Scientist: The target is an HTH hxlR-type domain-containing protein from Chloroflexota: MPEACATTPMGRAIRLIGDAWILLIIINLLRGPKRFNELQAFMGHISSKTLTQRLRVLEEMGFVQRRAFLEIPPRVEYHLTEKGQEFGEVIAAIEQFAQKNLSGLVEATKTGEPL

The starting binder is a nanobody: QVQLQESGGGLVQAGGSLRLSCAASGSLSSDSQMGWYRQAPGKEREFVAGILSSGVTDYADSVKGRFTISRDNAKNTVYLQMNSLKPEDTAVYYCAVFPDYRGDDVSEDEDDMDYWGQGTQVTVSS

Structure prediction before any mutation:
Amino acid sequence: MPEACATTPMGRAIRLIGDAWILLIIINLLRGPKRFNELQAFMGHISSKTLTQRLRVLEEMGFVQRRAFLEIPPRVEYHLTEKGQEFGEVIAAIEQFAQKNLSGLVEATKTGEPL
Amino acid sequence: QVQLQESGGGLVQAGGSLRLSCAASGSLSSDSQMGWYRQAPGKEREFVAGILSSGVTDYADSVKGRFTISRDNAKNTVYLQMNSLKPEDTAVYYCAVFPDYRGDDVSEDEDDMDYWGQGTQVTVSS
């Protein structure tokens, strides 16, 4: 296993894209800000410990911002940053690949550019 | 990295009250959760109450209205005031901590808790 691949920008991207929880968080936040419990509900069986860890990584990398609102009771939301929004192109490419190759049928009429 | 010490357990008659305390050594994040679980003989450990550093609380249905959880963030100490005690409250009570929790509502999942106290016995006689 080459260590040089693991330390490059491409290697770091592969580790992010290869983490299904990271991708699911991004997919949900592309649709707007979410509370922790809303993310957890959309993502099915993710534990609070795992979701906490993944959100922390995304915050540290500058993809996600945690916002605490002064309310009663207190509310916390997670937002994509401008940097995080750039993941949208990666998600769109995954969606196109999945539609073409993983739907169980090949769409015979699709010949054009991505939507 | 965090050590927990419970106190306040003991023997009490039904209808009585006890106050449990749990002091945490070490640093907790501003978002941490502290709470209490209990295990009666022959039963699985169950969630009792939890509290976030923000003050948000949650309780098991079986203890609502009788138990009150509170927290002193300056002392890293969580308290459980147990009133109107019943024989079915007899159990070992465990303090538990989720030190870096990022949610805004209490987690009841014991697998999320990273640190556990050794437990304190509460016995309620009829």
């Amino acid at each position: 296993m080459p260590e040089a691949c693991a330390t490059t920008p491409m290697g770091r991207a592969i580790r992010l894209i290869g983490d299904a929880w990271i991708l699911l968080i991004i997919i949900n936040l592309l649709r707007g800000p979410k509370r922790f419990n809303e993310l957890q509900a959309f993502m099915g069986h993710i534990s609070s410990k795992t979701l906490t860890q993944r959100l922390r990584v995304l915050e540290e990398m500058g993809f996600v911002q945690r916002r605490a609102f002064l309310e009663i009771p207190p509310r916390v939301e997670y937002h994509l940053t401008e940097k995080g929004q750039e993941f949208g192109e990666v998600i769109a490419a995954i969606e196109q690949f999945a539609q073409k190759n993983l739907s169980g049928l090949v769409e015979a009429t699709k010949t054009g550019e991505p939507l | 990295q965090v050590q927990l010490q419970e106190s306040g357990g003991g023997l009490v008659q039904a209808g009585g009250s006890l106050r449990l305390s749990c002091a945490a050594s070490g640093s907790l994040s501003s978002d941490s959760q502290m709470g209490w679980y209990r295990q009666a003989p022959g039963k699985e450990r169950e969630f009792v109450a939890g509290i976030l550093s923000s003050g948000v609380t949650d309780y098991a249905d079986s203890v609502k209205g009788r138990f009150t959880i509170s927290r002193d963030n300056a002392k890293n100490t969580v308290y459980l005031q147990m009133n109107s005690l019943k024989p079915e409250d007899t159990a070992v009570y465990y303090c538990a901590v989720f030190p870096d929790y990022r949610g805004d509502d209490v987690s009841e999942d014991e697998d999320d808790m990273d640190y556990w106290g050794q437990g304190t016995q509460v016995t309620v006689s009829s």

Where do they meet?

Colleague: All structures and binding effects here are computed predictions, not experimental measurements. Numbering runs sequentially along each chain, without an antibody scheme. The binder's CDR3 loop lies against target helix residues, including Phe36, Ser48, Lys49, Thr52 and Arg56, and reaches target strand residues Val76 and Tyr78. CDR1 meets target Arg66, and CDR2 meets target Pro74.

Scientist: What happens with Phe98Tyr and Ser107Asp in the binder's CDR3?

Colleague: Phe98 rests against target Ser48 and Lys49, while Ser107 grazes that serine. The pair is expected to hurt binding, and the mutant has no reliable pose to explain why. The starting design remains the reference, the best so far, on which each mutant is built.

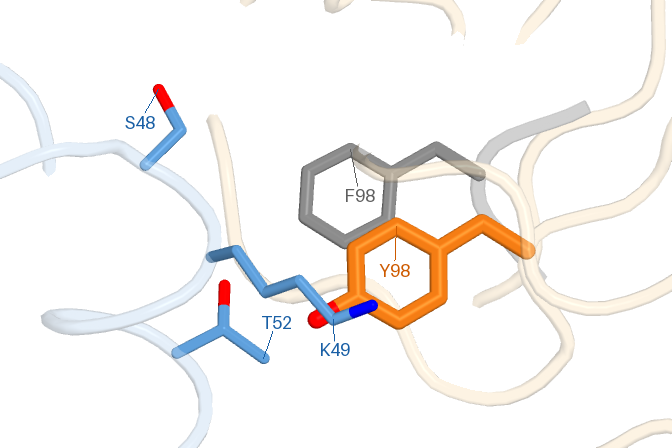
Phe98Tyr near target Ser48, Lys49 and Thr52, with the old side chain gray, the new one orange and target residues blue. These views use one predicted model apiece and draw its polar contacts as dashes; the text counts only contacts that most of the models share.

Scientist: And Asp100Pro?

Colleague: Asp100, in CDR3, hydrogen-bonds through its backbone to target Arg56. Predicted binding is reduced. The new contacts are uncertain, but proline restricts the backbone and may distort the loop.

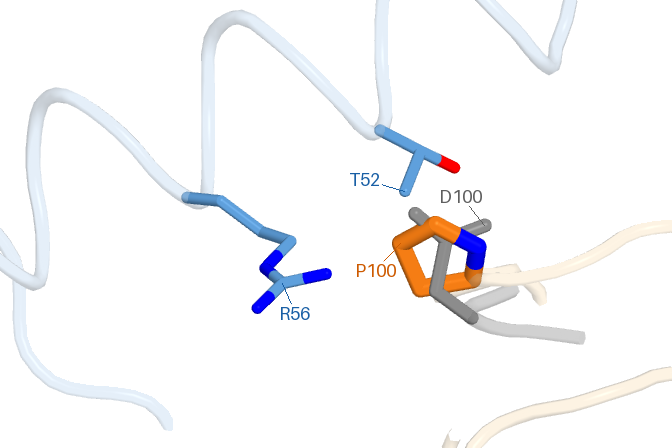
Asp100Pro beside target Thr52 and Arg56.

Scientist: What about Ser54Asp with Asp114Ile?

Colleague: Ser54 in CDR2 touches target Pro74, and Asp114 in CDR3 forms a salt bridge with target Lys49. Together the edits are predicted to impair binding severely. No dependable pose emerges. Isoleucine cannot keep the salt bridge, though either edit could be responsible.

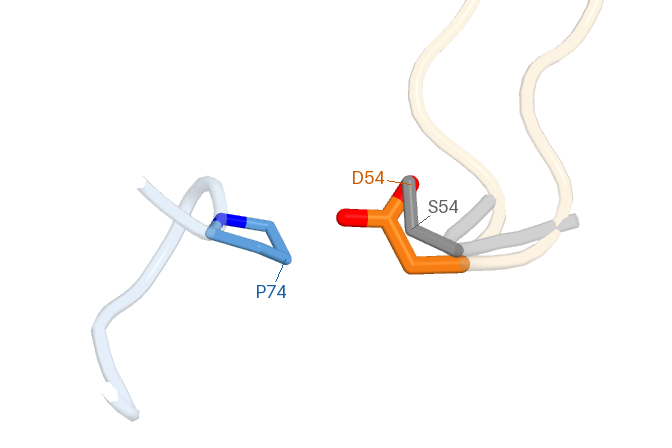
Ser54Asp near target Pro74, with the mutant laid onto the reference pose.

Scientist: How do Asp31Gly and Gly103Tyr fare?

Colleague: Asp31 in CDR1 pairs with target Arg66, and Gly103 in CDR3 brushes target Phe36. This mutant is computed to be strongly unfavorable, and its placement is unclear. Losing a charge pair or crowding the loop with a ring might account for that.

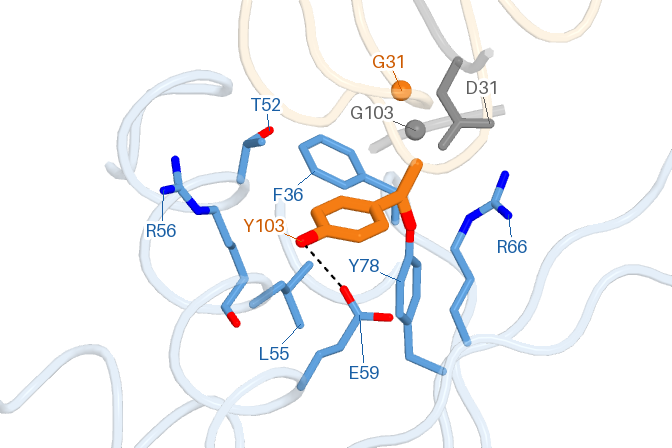
Gly103Tyr and Asp31Gly with target residues including Phe36, Arg56 and Arg66.

Scientist: Ser107Met with Asp111Tyr?

Colleague: Both are in CDR3, where Ser107 skims target Ser48 and the Asp111 backbone hydrogen-bonds to target Lys49. Predicted binding is reduced. Two larger side chains may fit poorly here, but there is no trustworthy pose to check.

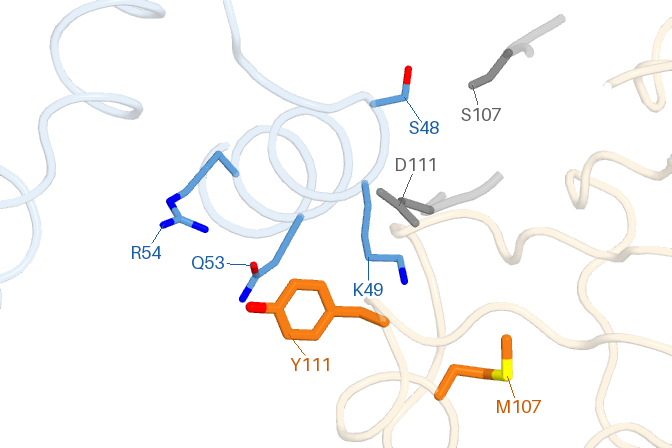
Asp111Tyr and Ser107Met overlaid on the reference pose, with target Ser48, Lys49, Gln53 and Arg54.

Scientist: What about Asp100Gly plus Gly103Asp?

Colleague: Asp100 has its backbone bond to target Arg56, and Gly103 lightly contacts target Phe36. The combination is expected to hurt binding greatly. Its geometry is unresolved, though moving a glycine plausibly changes where the loop can bend.

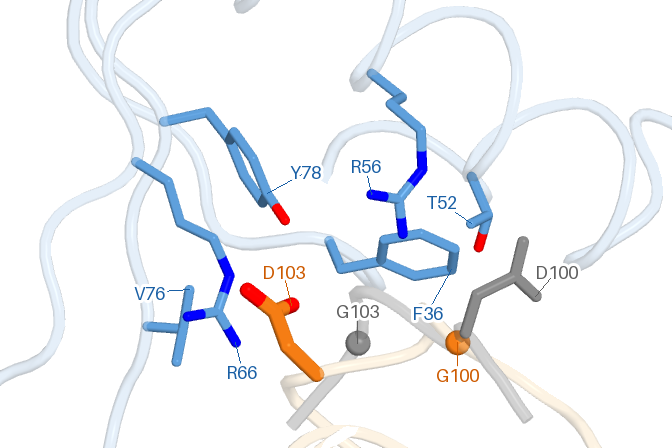
Gly103Asp and Asp100Gly overlaid on the reference pose, with target residues including Phe36 and Arg56.

Scientist: And Tyr101Ser with Asp112Leu?

Colleague: In CDR3, Tyr101 lies against target Phe36 and Ser48. Asp112 touches that serine and hydrogen-bonds to the backbone of target Lys49. Predicted binding is sharply reduced, with no clear pose. Lost aromatic packing and a greasy leucine at a polar spot could both contribute.

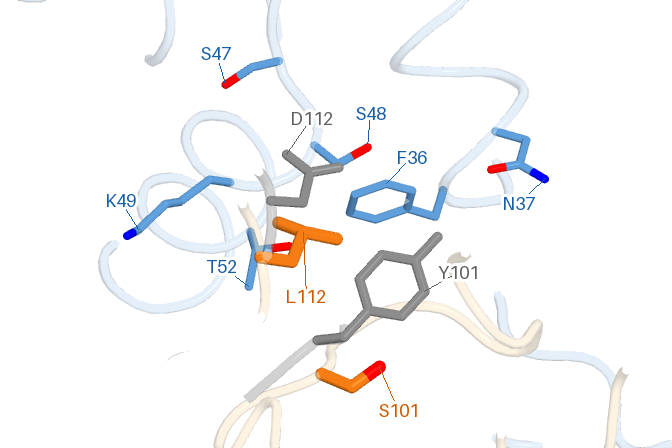
Asp112Leu and Tyr101Ser with target residues including Phe36, Ser48 and Lys49.

Scientist: What does Asp112Gly do alone?

Colleague: It removes the same aspartate from beside target Ser48 and Lys49. The edit is predicted to improve binding, and this mutant becomes the reference. Gly112 hardly reaches target Lys49, but binder Asp100 and Arg102 now pack against target Arg56, and binder Ser107 hydrogen-bonds to target Ser48. Some contacts go, including binder Ser54 with target Pro74 and binder Tyr101 with target Ser48. Removing bulk or charge from this acidic stretch may let the loop settle better.

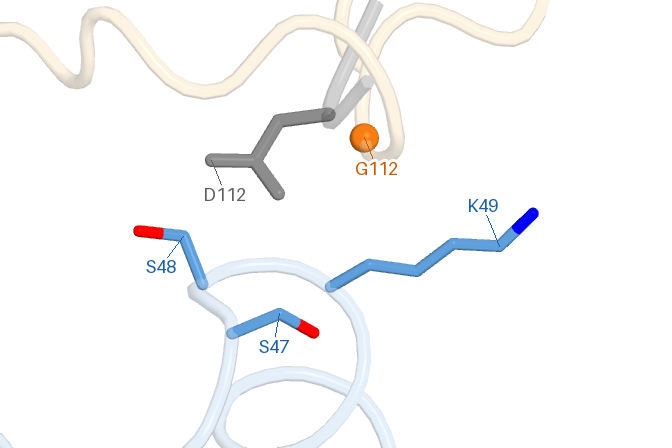
Asp112Gly beside target Ser47, Ser48 and Lys49.

Scientist: How about Val56Phe and Gly103Glu?

Colleague: Val56 in CDR2 just reaches target Pro73 and Pro74, and Gly103 still brushes target Phe36. The pair is computed to be highly unfavorable and cannot be placed reliably. Tyrosine, aspartate and glutamate at binder position 103 all accompany large losses, suggesting a need for glycine, although each comes with another edit.

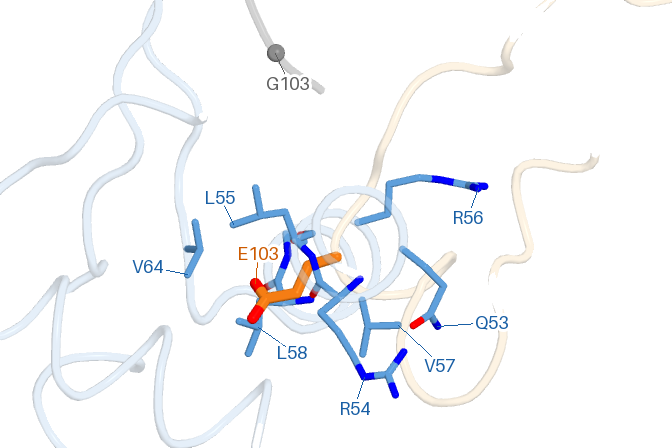
Gly103Glu overlaid on the reference pose, with target residues including Leu55, Arg56 and Glu59.

Scientist: And Asp109Glu?

Colleague: Asp109 in CDR3 sits against target Ser48, hydrogen-bonding to both its backbone and its side chain. The edit is expected to hurt binding substantially. The new contacts are unknown, but the charge is the same, so one extra methylene probably spoils a close geometric fit.

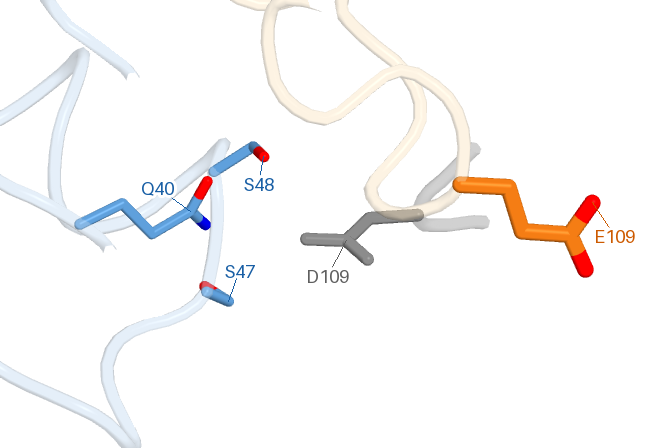
Asp109Glu near target Gln40, Ser47 and Ser48.

Scientist: What about Asp100Trp with Asp111Asn?

Colleague: In this reference, Asp100 leans on target Arg56 and Asp111 hydrogen-bonds to target Ser47. Predicted binding is greatly reduced, without a credible pose. Tryptophan's bulk, or the loss of two acids facing a basic site, may be the cause.

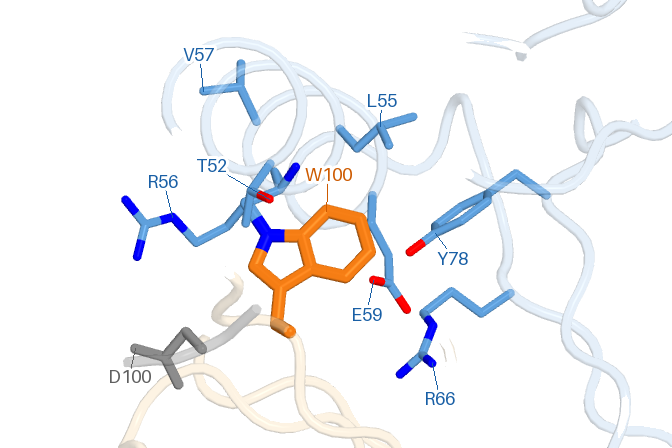
Asp100Trp with target residues including Thr52, Arg56 and Glu59.

Scientist: Phe98Gly together with Asp109Met?

Colleague: Phe98 now covers target Ser48, Lys49 and Thr52, while Asp109 bonds to that serine. These edits are predicted to impair binding severely. The pose is uncertain, and the missing ring and the missing hydrogen-bond acceptors are both plausible reasons.

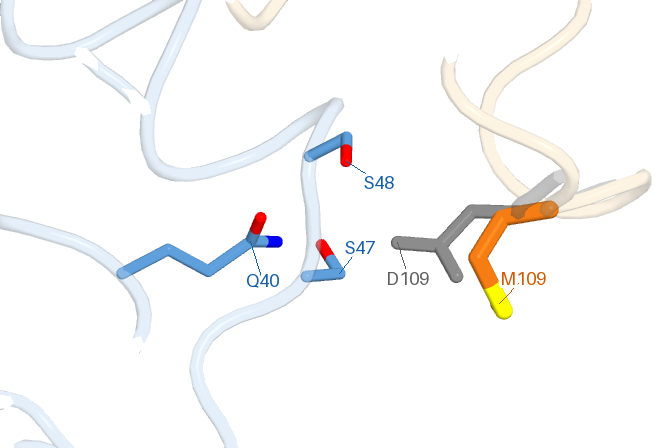
Asp109Met overlaid on the reference pose, near target Gln40, Ser47 and Ser48.

Scientist: What does Tyr101Gln do?

Colleague: Tyr101 rests on target Phe36. The change is computed to be unfavorable. Glutamine makes no lasting target contact. Binder Phe98 also loses its packing with target Lys49 and Thr52, as does binder Asp100 with target Arg56, although binder Arg102 gains contacts with target Arg66. The ring seems to support its neighbors as well as making its own contact.

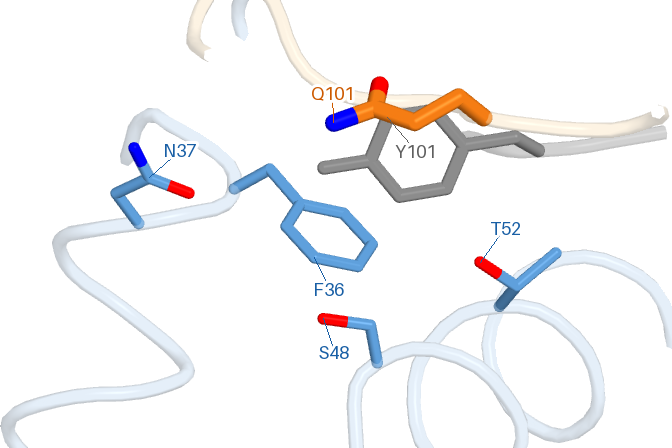
Tyr101Gln near target Phe36, Asn37, Ser48 and Thr52.

Scientist: And Ser54Thr with Arg102Tyr?

Colleague: Ser54 only grazes target Pro74. Arg102 in CDR3 nestles among target Phe36, Thr52, Leu55, Arg56 and Tyr78. It forms a salt bridge with target Glu59, but lies near the like charges of target Arg56 and Arg66.

Predicted binding is improved, and both edits enter the reference. Thr54 packs against target Pro74. Tyr102 fills the same pocket, keeps the backbone hydrogen bonds to target Thr52 and Tyr78, and hydrogen-bonds to target Glu59. Binder Tyr101 regains target Ser48, while binder Phe98 loses target Thr52. A neutral ring may relieve repulsion while preserving packing, but the two edits' contributions cannot be separated.

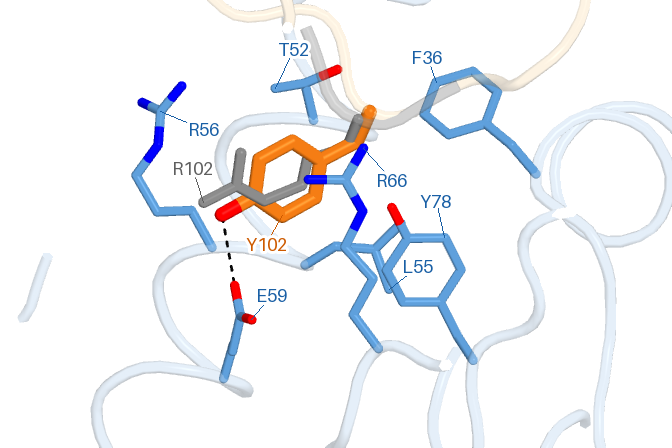
Arg102Tyr among target Phe36, Thr52, Leu55, Arg56, Glu59, Arg66 and Tyr78.

Scientist: How do Gln33Glu and Gly112Ser fare?

Colleague: Gln33 in CDR1 has no persistent target contact, and Gly112 skims target Lys49. The pair is expected to hurt binding greatly. No reliable pose results, and the old contacts do not explain the loss.

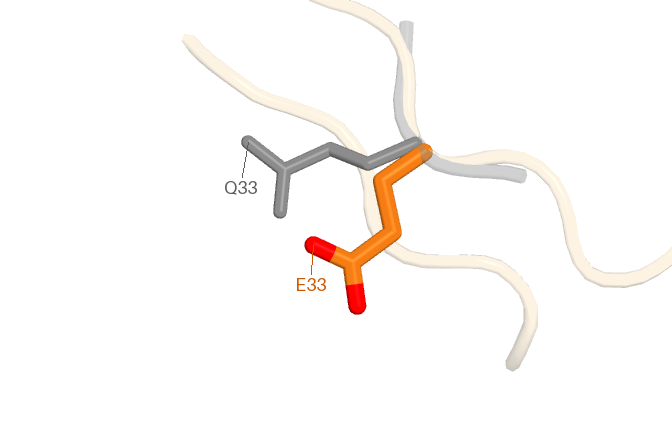
Gln33Glu overlaid on the reference pose, with no target residue close enough to draw.

Scientist: What about Asp58Asn with Gly112Ser?

Colleague: Asp58 in CDR2 also lacks a stable target contact, and Gly112 is still at the edge of target Lys49. Predicted binding is essentially unchanged, so the reference stays. Ser112 packs against target Ser48 and Lys49 and hydrogen-bonds to their backbones, while binder Asp109 loses its packing and side-chain bond with target Ser48. These changes may offset each other. Serine can apparently be tolerated, which casts suspicion on Gln33Glu in the previous mutant.

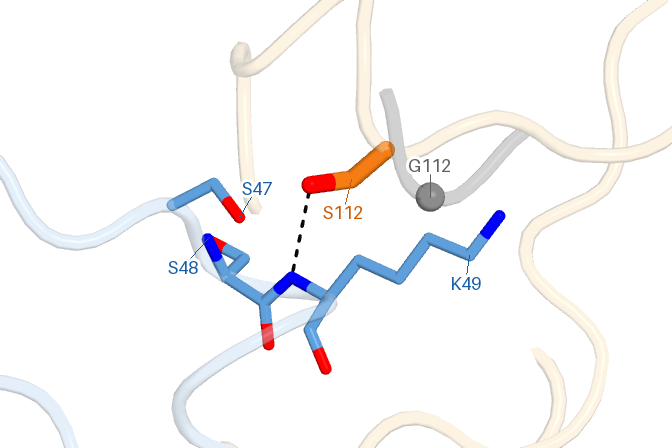
Gly112Ser beside target Ser47, Ser48 and Lys49.

Scientist: And Pro99Glu with Gly112Ser?

Colleague: Pro99 in CDR3 makes no consistent target contact, and Gly112 has its faint touch on target Lys49. This pair is expected to help binding, and both edits join the reference. Ser112 makes the same trade with binder Asp109, and binder Tyr102 gains packing against target Arg66. Glu99 finds no steady partner. Replacing proline might relax the loop, or the added acid might suit the basic site, but neither edit is seen alone.

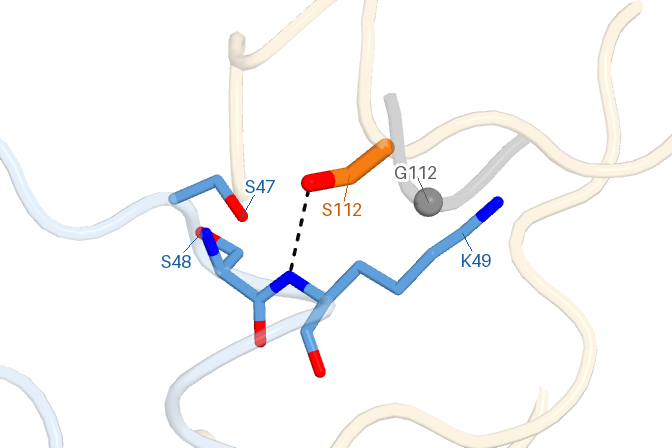
Gly112Ser with target Ser47, Ser48 and Lys49.

Scientist: What about Asp104Gln and Ser107Ile?

Colleague: Asp104 in CDR3 forms a salt bridge with target Arg35, and both touches target Val76 and bonds to its backbone. Ser107 hydrogen-bonds to target Ser48. The mutant is computed to be strongly unfavorable. Gln104 packs against target Arg35 and Asn37 and hydrogen-bonds to the latter, while Ile107 rests on target Ser48. The pose shifts, and despite some added contacts, binder Asp31 loses its bridge to target Arg66 and binder Thr54 its packing with target Pro74. The gains probably cannot replace the lost polar anchors, and neither edit is kept.

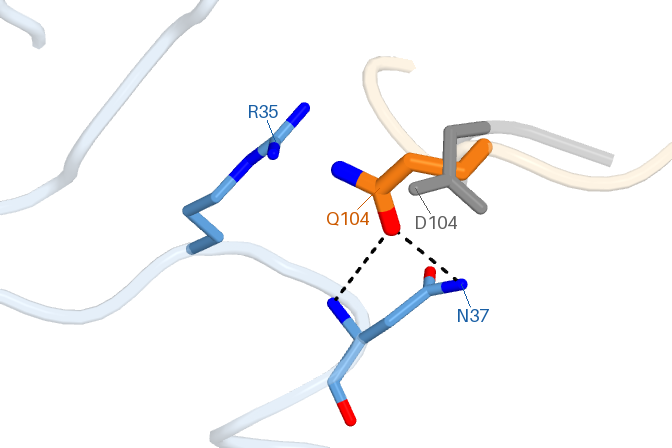
Asp104Gln near target Arg35 and Asn37, with the old binder laid onto the new pose.

Scientist: Which design is best overall?

Colleague: The one carrying Ser54Thr, Pro99Glu, Arg102Tyr and Asp112Ser, the last reached by way of glycine. Its predicted binding is greatly improved over the start, and its interface is modelled with confidence. Its sequence is: QVQLQESGGGLVQAGGSLRLSCAASGSLSSDSQMGWYRQAPGKEREFVAGILSTGVTDYADSVKGRFTISRDNAKNTVYLQMNSLKPEDTAVYYCAVFEDYYGDDVSEDEDSMDYWGQGTQVTVSS

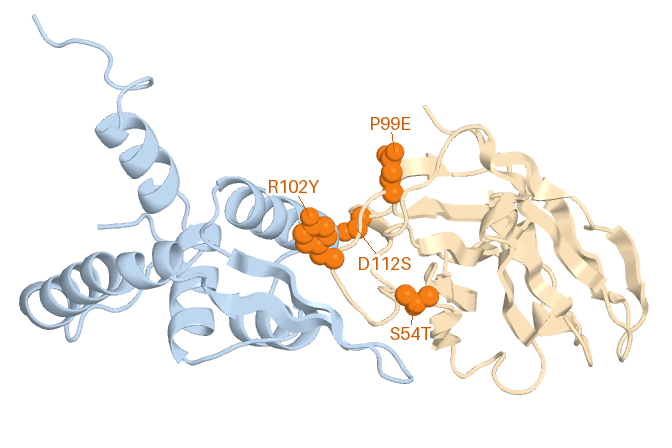
The whole final complex, with the target pale blue, the binder pale orange and side chains that differ from the start as orange spheres.

Scientist: So what does this target want from a binder?

Colleague: The predictions favor an aromatic CDR3 center surrounded by acids. Binder Tyr102 fills the pocket around target Phe36, Leu55, Arg56 and Tyr78, bonding to target Glu59 without bringing a positive charge. Binder Tyr101 covers target Phe36, and binder Phe98 covers target Ser48 and Lys49. Around them, binder Asp31 pairs with target Arg66, binder Asp100 with target Arg56, binder Asp104 and Asp105 with target Arg35, and binder Asp114 with target Lys49.

Near target Ser48, the predictions favor short side chains: binder Ser107, Asp109, and glycine or serine at 112. They argue against lengthening Asp109, putting proline at 100 or removing the ring at 101. Less certainly, because the evidence comes from paired edits, they also disfavor replacing binder Gly103, adding bulk at 107 or giving up the salt-bridging acids.